The nanobody studied here covers a mostly helical surface of a Streptomyces anti-sigma factor antagonist. One stretch of this target runs from Ser65 to Thr76 and another from Phe90 to Ile98, with loop residues such as Asp64 and Gly99 alongside. All structures and effects on binding come from computation, and none has been measured.

Target sequence: MLSSPNEDRAVRISTRQERSALVLTVSGDLDIDSVAPLGLALTAAADDDSGPVVVDLSGVGFADSTTVNVLLQGHTALGDRLRLAAPSPFMRRLIDVIGLGSALPVLPTVDDAIDAVLPS

Starting nanobody: QVQLQESGGGLVQAGGSLRLSCAASGRTSSIFGIGWFRQAPGKEREFVATVFLNVGLTVYADFVKGRFTLSRDNAKNMVYLQMNSLKPEDTAVYYCGALALGRGRDPLGLFDYWGQGTQVTVSS

Here is the predicted structure of the unmutated complex.
């Protein structure tokens, strides 16, 4: 069968524990067809972990309002645990335009997001 | 497919109050956020406040916290911005915008739909 021409933009999500934080690393292009795995990962984090949850946005090349909606639902589930890290220039502008940074901490790097939640 | 109309602007003395309204019509079932923005002469449009309807979260810009309150009437597809303790620097055209579910048309993350604006003028 034909390979998808968008395979390099396919969404990948990995998780790891780093110190007391759960880090969700997201890559690819997020739209209505591809955003569901991020939503599922955030729901799972809310159910299984009481510590901070960091979403690493450094690999996200595209996102739209559906991604905003998924992040908002994650905030509802996680509250103060949720941090966004390392947004691309595209993601930074999206976050700024809609005022999402007023609801969710947005930090320049994953280490900043982990350290802000877990000062040593 | 979504039309937004602002109303409620006008002239008010510093310290006064105004209530802005945003009426949404058309295909409104996909709207999950409605926000207020403002633009003063010579400045870029800036965020004021947004309600994310599906999660019930309201966010405010730092400069308006404590003075402005968003509320909504879902039966009428209306969102209101109550503006109290108005200052001359609040003078601007106020716009409402809507976020809708679906494939985005502008990758810069702008609101998908906008009203035509309502003028608010606060005299000193």
């Amino acid at each position: 069968m034909l390979s998808s021409p968008n395979e390099d933009r396919a969404v990948r999500i990995s998780t790891r524990q780093e110190r007391s934080a759960l880090v969700l690393t997201v890559s690819g292009d997020l739209d209505i067809d591809s955003v569901a795995p991020l939503g599922l990962a955030l729901t799972a984090a809310a159910d299984d972990d009481s510590g901070p949850v960091v979403v690493d946005l450094s690999g996200v090349g595209f996102a739209d309002s559906t991604t905003v909606n998924v992040l908002l639902q994650g905030h509802t589930a996680l509250g103060d645990r949720l941090r966004l890290a390392a947004p691309s220039p595209f993601m930074r502008r999206l976050i700024d335009v809609i005022g999402l940074g007023s609801a969710l901490p947005v930090l320049p790097t994953v280490d900043d997001a982990i350290d802000a939640v877990l000062p040593s | 497919q979504v039309q937004l109309q602002e109303s409620g602007g006008g002239l008010v003395q510093a310290g006064g109050s105004l209530r802005l309204s945003c009426a949404a019509s058309g295909r409104t079932s996909s709207i999950f956020g409605i926000g207020w923005f403002r633009q003063a002469p010579g400045k870029e449009r800036e965020f004021v406040a947004t309600v994310f309807l599906n999660v019930g979260l309201t966010v405010y810009a730092d400069f308006v916290k404590g003075r402005f309150t968003l509320s909504r009437d879902n039966a009428k597809n209306m969102v209101y911005l109550q503006m109290n303790s108005l200052k001359p620097e609040d003078t601007a055209v106020y716009y409402c915008g809507a976020l809708a579910l679906g494939r985005g048309r502008d990758p810069l993350g702008l609101f998908d739909y906008w009203g035509q604006g309502t003028q608010v003028t606060v005299s000193s």

Residues are numbered sequentially along each chain, without an antibody numbering scheme. Each round mutates the running best, initially the starting nanobody, and is compared with it.

Round 1. What happens with leucine in place of Ile31 in CDR1 and aspartate in place of Leu110 in CDR3?

Result: Predicted affinity is essentially unchanged, and neither mutation is kept. Position 31 has no steady target contact with either side chain. Leu110 has none either, and Asp110 only grazes the target's Leu94 and Val97, so its charge probably matters little here.

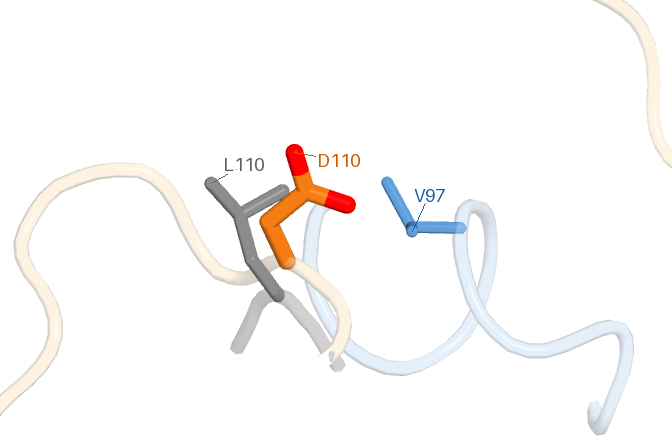
Aspartate in place of Leu110 with Val97, showing the old side chain in gray, the new one in orange and target residues in blue. Here and below, any dashes link polar atoms that lie close in one sampled model; a bond that most other predictions lack is treated as absent in the text.

Round 2. How does the nanobody fare with leucine in place of Phe32 in CDR1 and methionine in place of Leu99 in CDR3?

Result: The pair is predicted to boost binding and becomes the running best. Leu32 rests against the target's Ser65 and Asn69, as phenylalanine did. Leu99 had no steady partner, whereas Met99 reaches the target's Ser65 and Ile98. Methionine's longer, flexible chain may span that gap, though the two mutations are not tested separately.

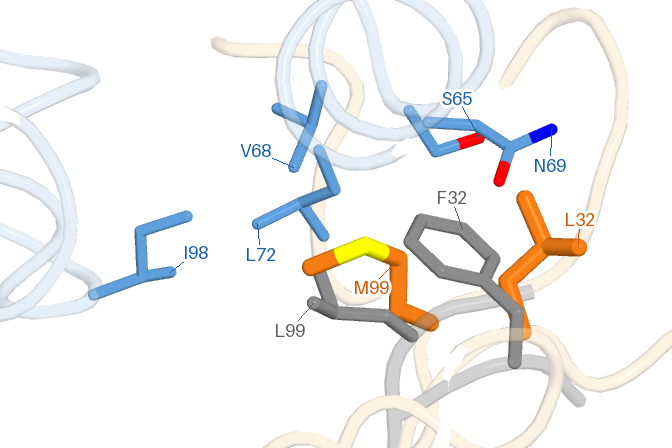
Leucine in place of Phe32 and methionine in place of Leu99, with the target's Ser65, Val68, Asn69, Leu72 and Ile98.

Round 3. What follows from methionine in place of both Phe52 in CDR2 and Leu108 in CDR3?

Result: Predicted affinity falls sharply, and both are discarded. Met52 keeps the ring's contacts with the target's Val68 and Leu72, while position 108 trades Phe90 and Arg93 for Val97. The binder's Met99 loses Ile98, and its Arg103 loses a salt bridge to Asp33. A flexible chain may support the interface less well than a ring at 52, but either mutation could be responsible.

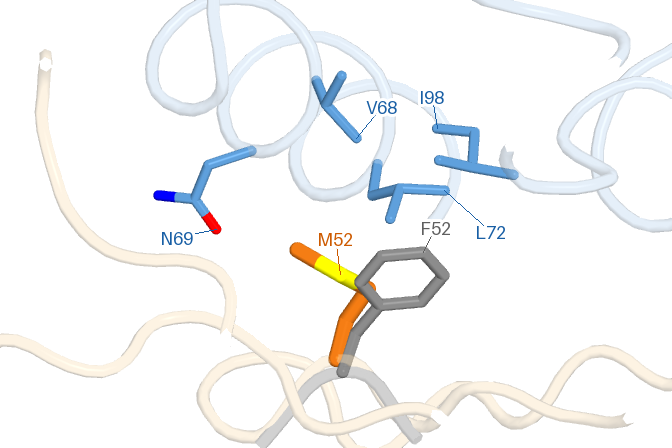
Methionine in place of Phe52, with the target's Val68, Asn69, Leu72 and Ile98.

Round 4. What about glutamine in place of Leu32 and, in CDR2, threonine in place of Val55?

Result: These mutations are predicted to diminish binding greatly and are dropped. Gln32 only brushes the target's Ser65 and Asn69, where leucine sat snugly, and position 55 moves from Leu72 to Gln73. The whole nanobody shifts, and its Asn54 loses a hydrogen bond to Asn69. Adding polar groups at both positions plausibly loosens the hold on this helix.

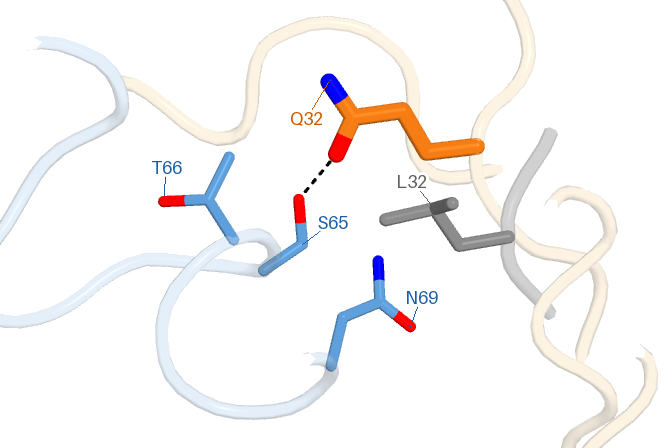
Glutamine in place of Leu32, with the target's Ser65, Thr66 and Asn69.

Round 5. What does tyrosine in place of Phe52 do on its own?

Result: Predicted affinity rises, and Tyr52 joins the running best. The ring stays on the target's Leu72 but leaves Val68. In CDR3, the backbone of Gly104 gains a hydrogen bond to the target's Asp64, and Pro107 settles on Phe90. The added hydroxyl has no evident partner in this structure, so the benefit may be indirect.

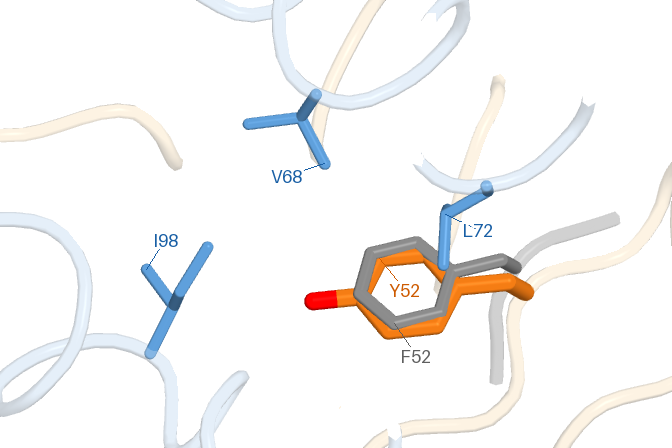
Tyrosine in place of Phe52, with the target's Val68, Leu72 and Ile98.

Round 6. How is binding affected by phenylalanine in place of Asn54 in CDR2 and leucine in place of Gly102 in CDR3?

Result: A large loss of binding is predicted, so the running best stands. Asn54 was hydrogen-bonded to the target's Asn69, a bond that phenylalanine's ring cannot make. Gly102 bonded to Ser65 through its backbone, while Leu102 merely skims the target's Ile32 and Thr66. Added bulk may displace the loop, since neighbouring Arg103 also loses Ile32 and Asp33.

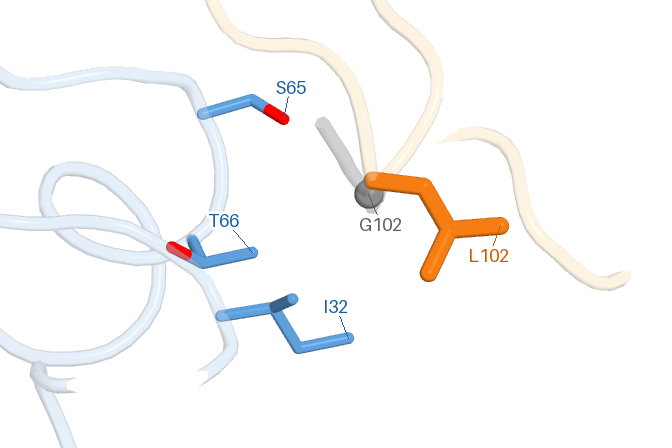
Leucine in place of Gly102, with the target's Ile32, Ser65 and Thr66.

Round 7. What comes of tryptophan in place of Tyr52 together with arginine in place of Leu108?

Result: Predicted affinity falls, and neither is adopted. Trp52 adds the target's Val68 and Ile98 to the existing Leu72 contact. Leu108 lay against the target's Arg93, but Arg108 finds no steady partner, perhaps because like charges repel. The binder's Gly104 also loses its bond to Asp64. The larger ring's wider reach does not secure a better design in this pairing.

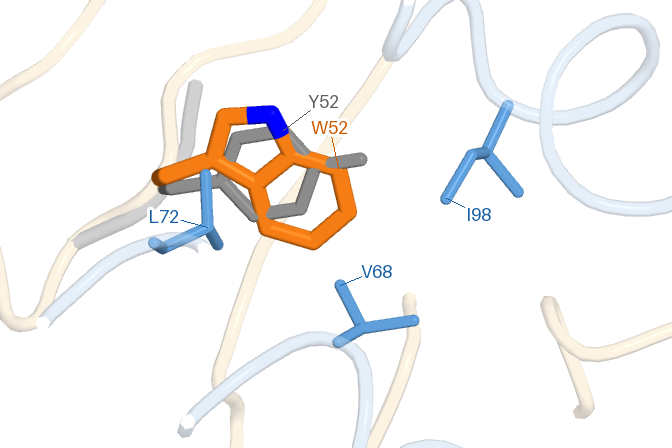
Tryptophan in place of Tyr52, with the target's Val68, Leu72 and Ile98.

Round 8. What happens in CDR3 with valine in place of Leu101 and aspartate in place of Gly102?

Result: The change is predicted to diminish binding severely and is set aside. Leu101 nestled against the target's Thr66 and Asn69, whereas the shorter valine just grazes Ser65 and Thr66. Asp102 loses glycine's backbone bond to Ser65, as leucine did, and the Gly104 bond to Asp64 goes too. This turn may need glycine's small size, although neither replacement is tested alone.

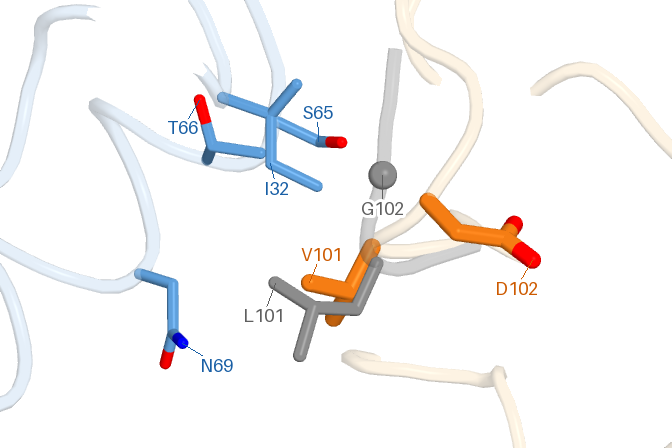
Valine in place of Leu101 and aspartate in place of Gly102, with the target's Ile32, Ser65, Thr66 and Asn69.

Round 9. How does the design respond to asparagine in place of Val59 in CDR2 and tyrosine in place of Pro107 in CDR3?

Result: Predicted affinity drops steeply, and both are rejected. Val59 touched the target's Ala103; Asn59 instead hydrogen-bonds to the backbone of Asp96 and Val97 and lies against Ile98 and Gly99. Position 107 leaves Phe90 for Val97. The nanobody shifts, with its Leu32 losing Val68 and its Phe47 losing Ile98 and Gly99. The new bonds apparently fail to compensate for the disrupted packing.

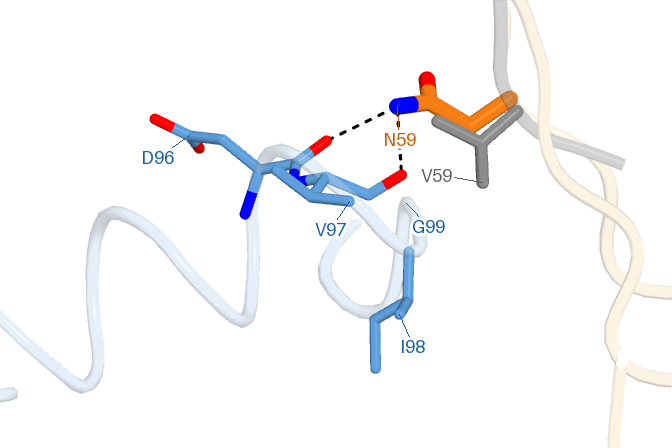
Asparagine in place of Val59, with the target's Asp96, Val97, Ile98 and Gly99 and the old binder laid onto the new pose.

Round 10. What is the effect of alanine in place of Tyr52 and, in CDR3, threonine in place of Arg103?

Result: Predicted binding is far weaker, and the mutations go no further. Tyr52 covered the target's Leu72, while Arg103 formed salt bridges with Asp31 and Asp33 and leaned on Ile32. The variant cannot be placed reliably on the target, so its contacts are unknown. Losing the ring, the positive charge or both could explain the decline.

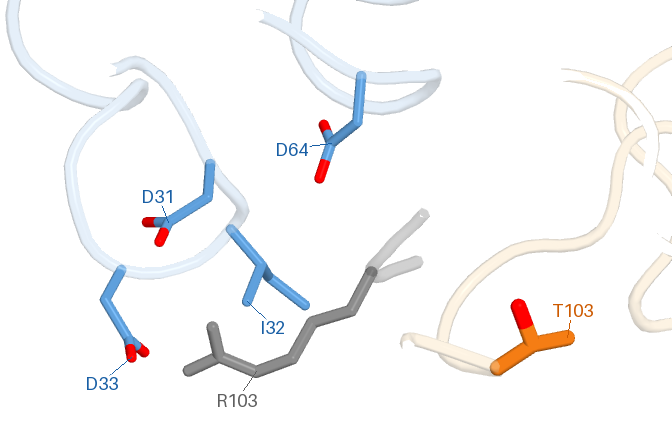
Threonine in place of Arg103, with the target's Asp31, Ile32, Asp33 and Asp64 and the variant laid onto the earlier design's pose.

Round 11. What do glycine in place of Arg105 and valine in place of Leu110, both in CDR3, bring?

Result: Together they are predicted to boost binding, giving a new running best. Arg105 had no steady contact, and Gly105 lightly touches the target's Phe62 and Phe90. Val110 keeps leucine's contacts with Asp64 and Leu94 but gives up Ile98. The binder's Tyr52 now packs against Ile98 and hydrogen-bonds to its backbone, and framework Phe37 meets Val97. Smaller side chains may allow a closer fit, even though Arg103 loses its Asp33 salt bridge.

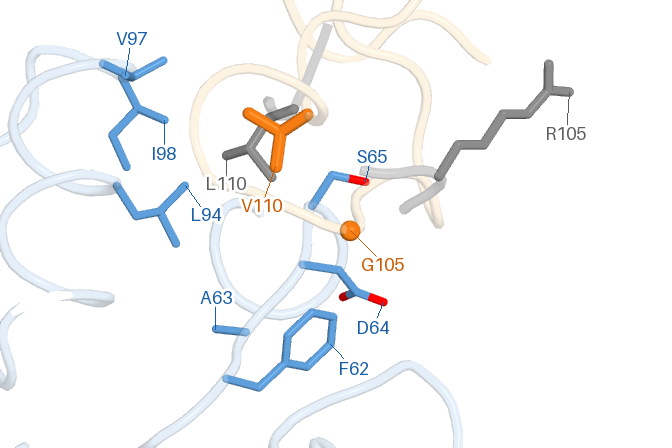
Valine in place of Leu110 and glycine in place of Arg105, with the target's Phe62, Ala63, Asp64, Ser65, Leu94, Val97 and Ile98.

Round 12. What about serine in place of Leu32 and valine in place of Leu108?

Result: Predicted affinity falls a long way, and neither is retained. Leu32 lay across the target's Val68, Asn69 and Leu72, while the small, polar serine holds nothing steadily. Position 108 makes only glancing contact before and after, so position 32 is the likelier cause. Tyr52 also loses its hold on Ile98, and a new salt bridge from the binder's Glu44 to Arg93 does not rescue the design.

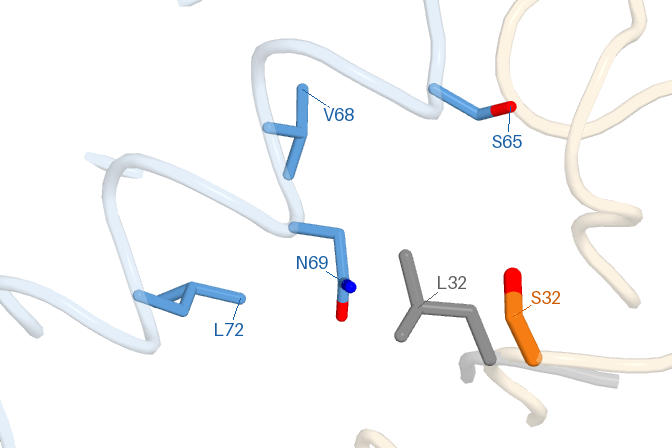
Serine in place of Leu32, with the target's Ser65, Val68, Asn69 and Leu72.

Round 13. How does the nanobody fare with leucine in place of Met99 and glutamate in place of Gly105?

Result: The pair is predicted to diminish binding substantially, leaving the running best as it is. Met99 spanned the target's Ser65, Val68 and Ile98, but leucine retains only Ser65. Glu105 loses glycine's light touch on Phe62 and Phe90. This supports the inference from round 2 that methionine's reach helps, though the added charge may also hurt.

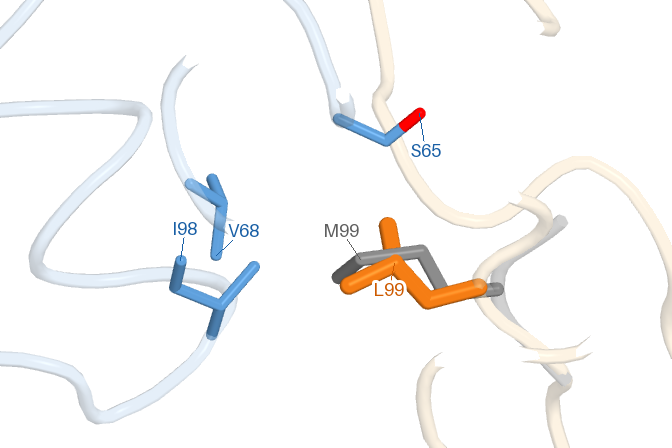
Leucine in place of Met99, with the target's Ser65, Val68 and Ile98.

Round 14. What follows in CDR3 from glutamate in place of Asp106 and leucine in place of Phe111?

Result: Predicted affinity falls heavily, and both are left behind. Position 106 swaps a faint contact with the target's Phe90 for one with Phe62, and position 111 moves from Val97 to Ile98. The binder's Phe37 loses Val97 and its Tyr52 stops packing on Ile98, suggesting that the ring at 111 may help organize this hydrophobic cluster.

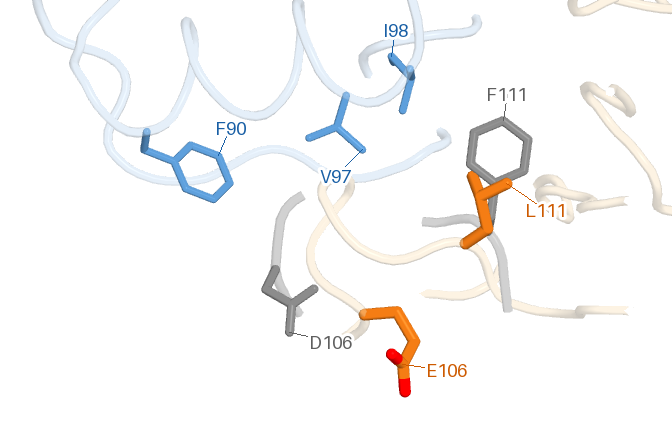
Leucine in place of Phe111 and glutamate in place of Asp106, with the target's Phe90, Val97 and Ile98.

Round 15. What does asparagine in place of Tyr52 do on its own?

Result: It is predicted to diminish binding drastically and is not kept. Tyr52 packed against the target's Leu72 and Ile98 and bonded to the Ile98 backbone; with Asn52, no dependable binding arrangement emerges. Asparagine can form hydrogen bonds but probably lacks the reach and nonpolar surface needed here.

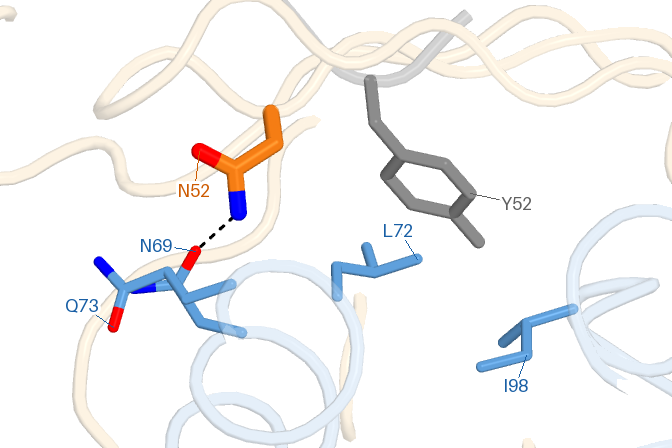
Asparagine in place of Tyr52, with the target's Asn69, Leu72, Gln73 and Ile98.

The best design overall comes from round 11 and carries Leu32, Tyr52, Met99, Gly105 and Val110. Its interface is modelled with confidence, and its predicted binding is far stronger than that of the starting nanobody.

Final nanobody: QVQLQESGGGLVQAGGSLRLSCAASGRTSSILGIGWFRQAPGKEREFVATVYLNVGLTVYADFVKGRFTLSRDNAKNMVYLQMNSLKPEDTAVYYCGAMALGRGGDPLGVFDYWGQGTQVTVSS

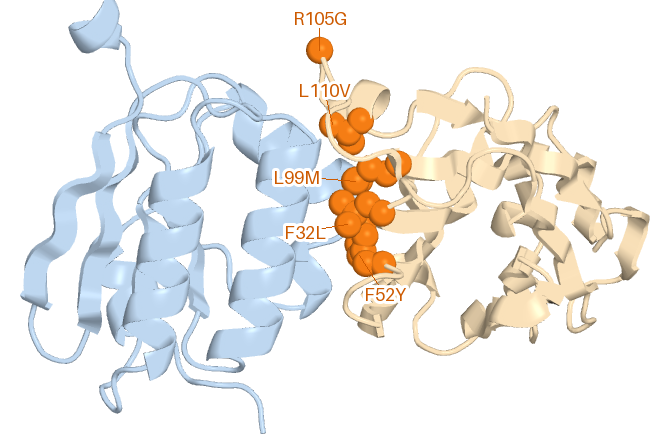
The whole final complex, with the target in pale blue, the binder in pale orange and side chains that differ from the start as orange spheres.

For this target, the predictions favor hydrophobic cover over Val68, Leu72 and Ile98, supplied by leucine at binder position 32, methionine at 99 and tyrosine at 52. Position 52 has the clearest evidence, with tyrosine outperforming phenylalanine and asparagine doing much worse in single mutations. The binder's Pro107, Val110, Phe111 and Phe37 cover the patch around the target's Phe90, Leu94 and Val97. On the polar side, the favored design keeps Asn54 and Leu101 against the target's Asn69, and the backbone of Ala100, Gly102 and Arg103 bonded to Ser65.

The predictions argue against polar side chains at binder position 32, bulk at 102, shorter residues at 99 or 101 and loss of the ring at 52 or 111, although most of these lessons rest on paired mutations. They also suggest keeping 105 small and distrusting new hydrogen bonds or salt bridges that come at the expense of hydrophobic packing.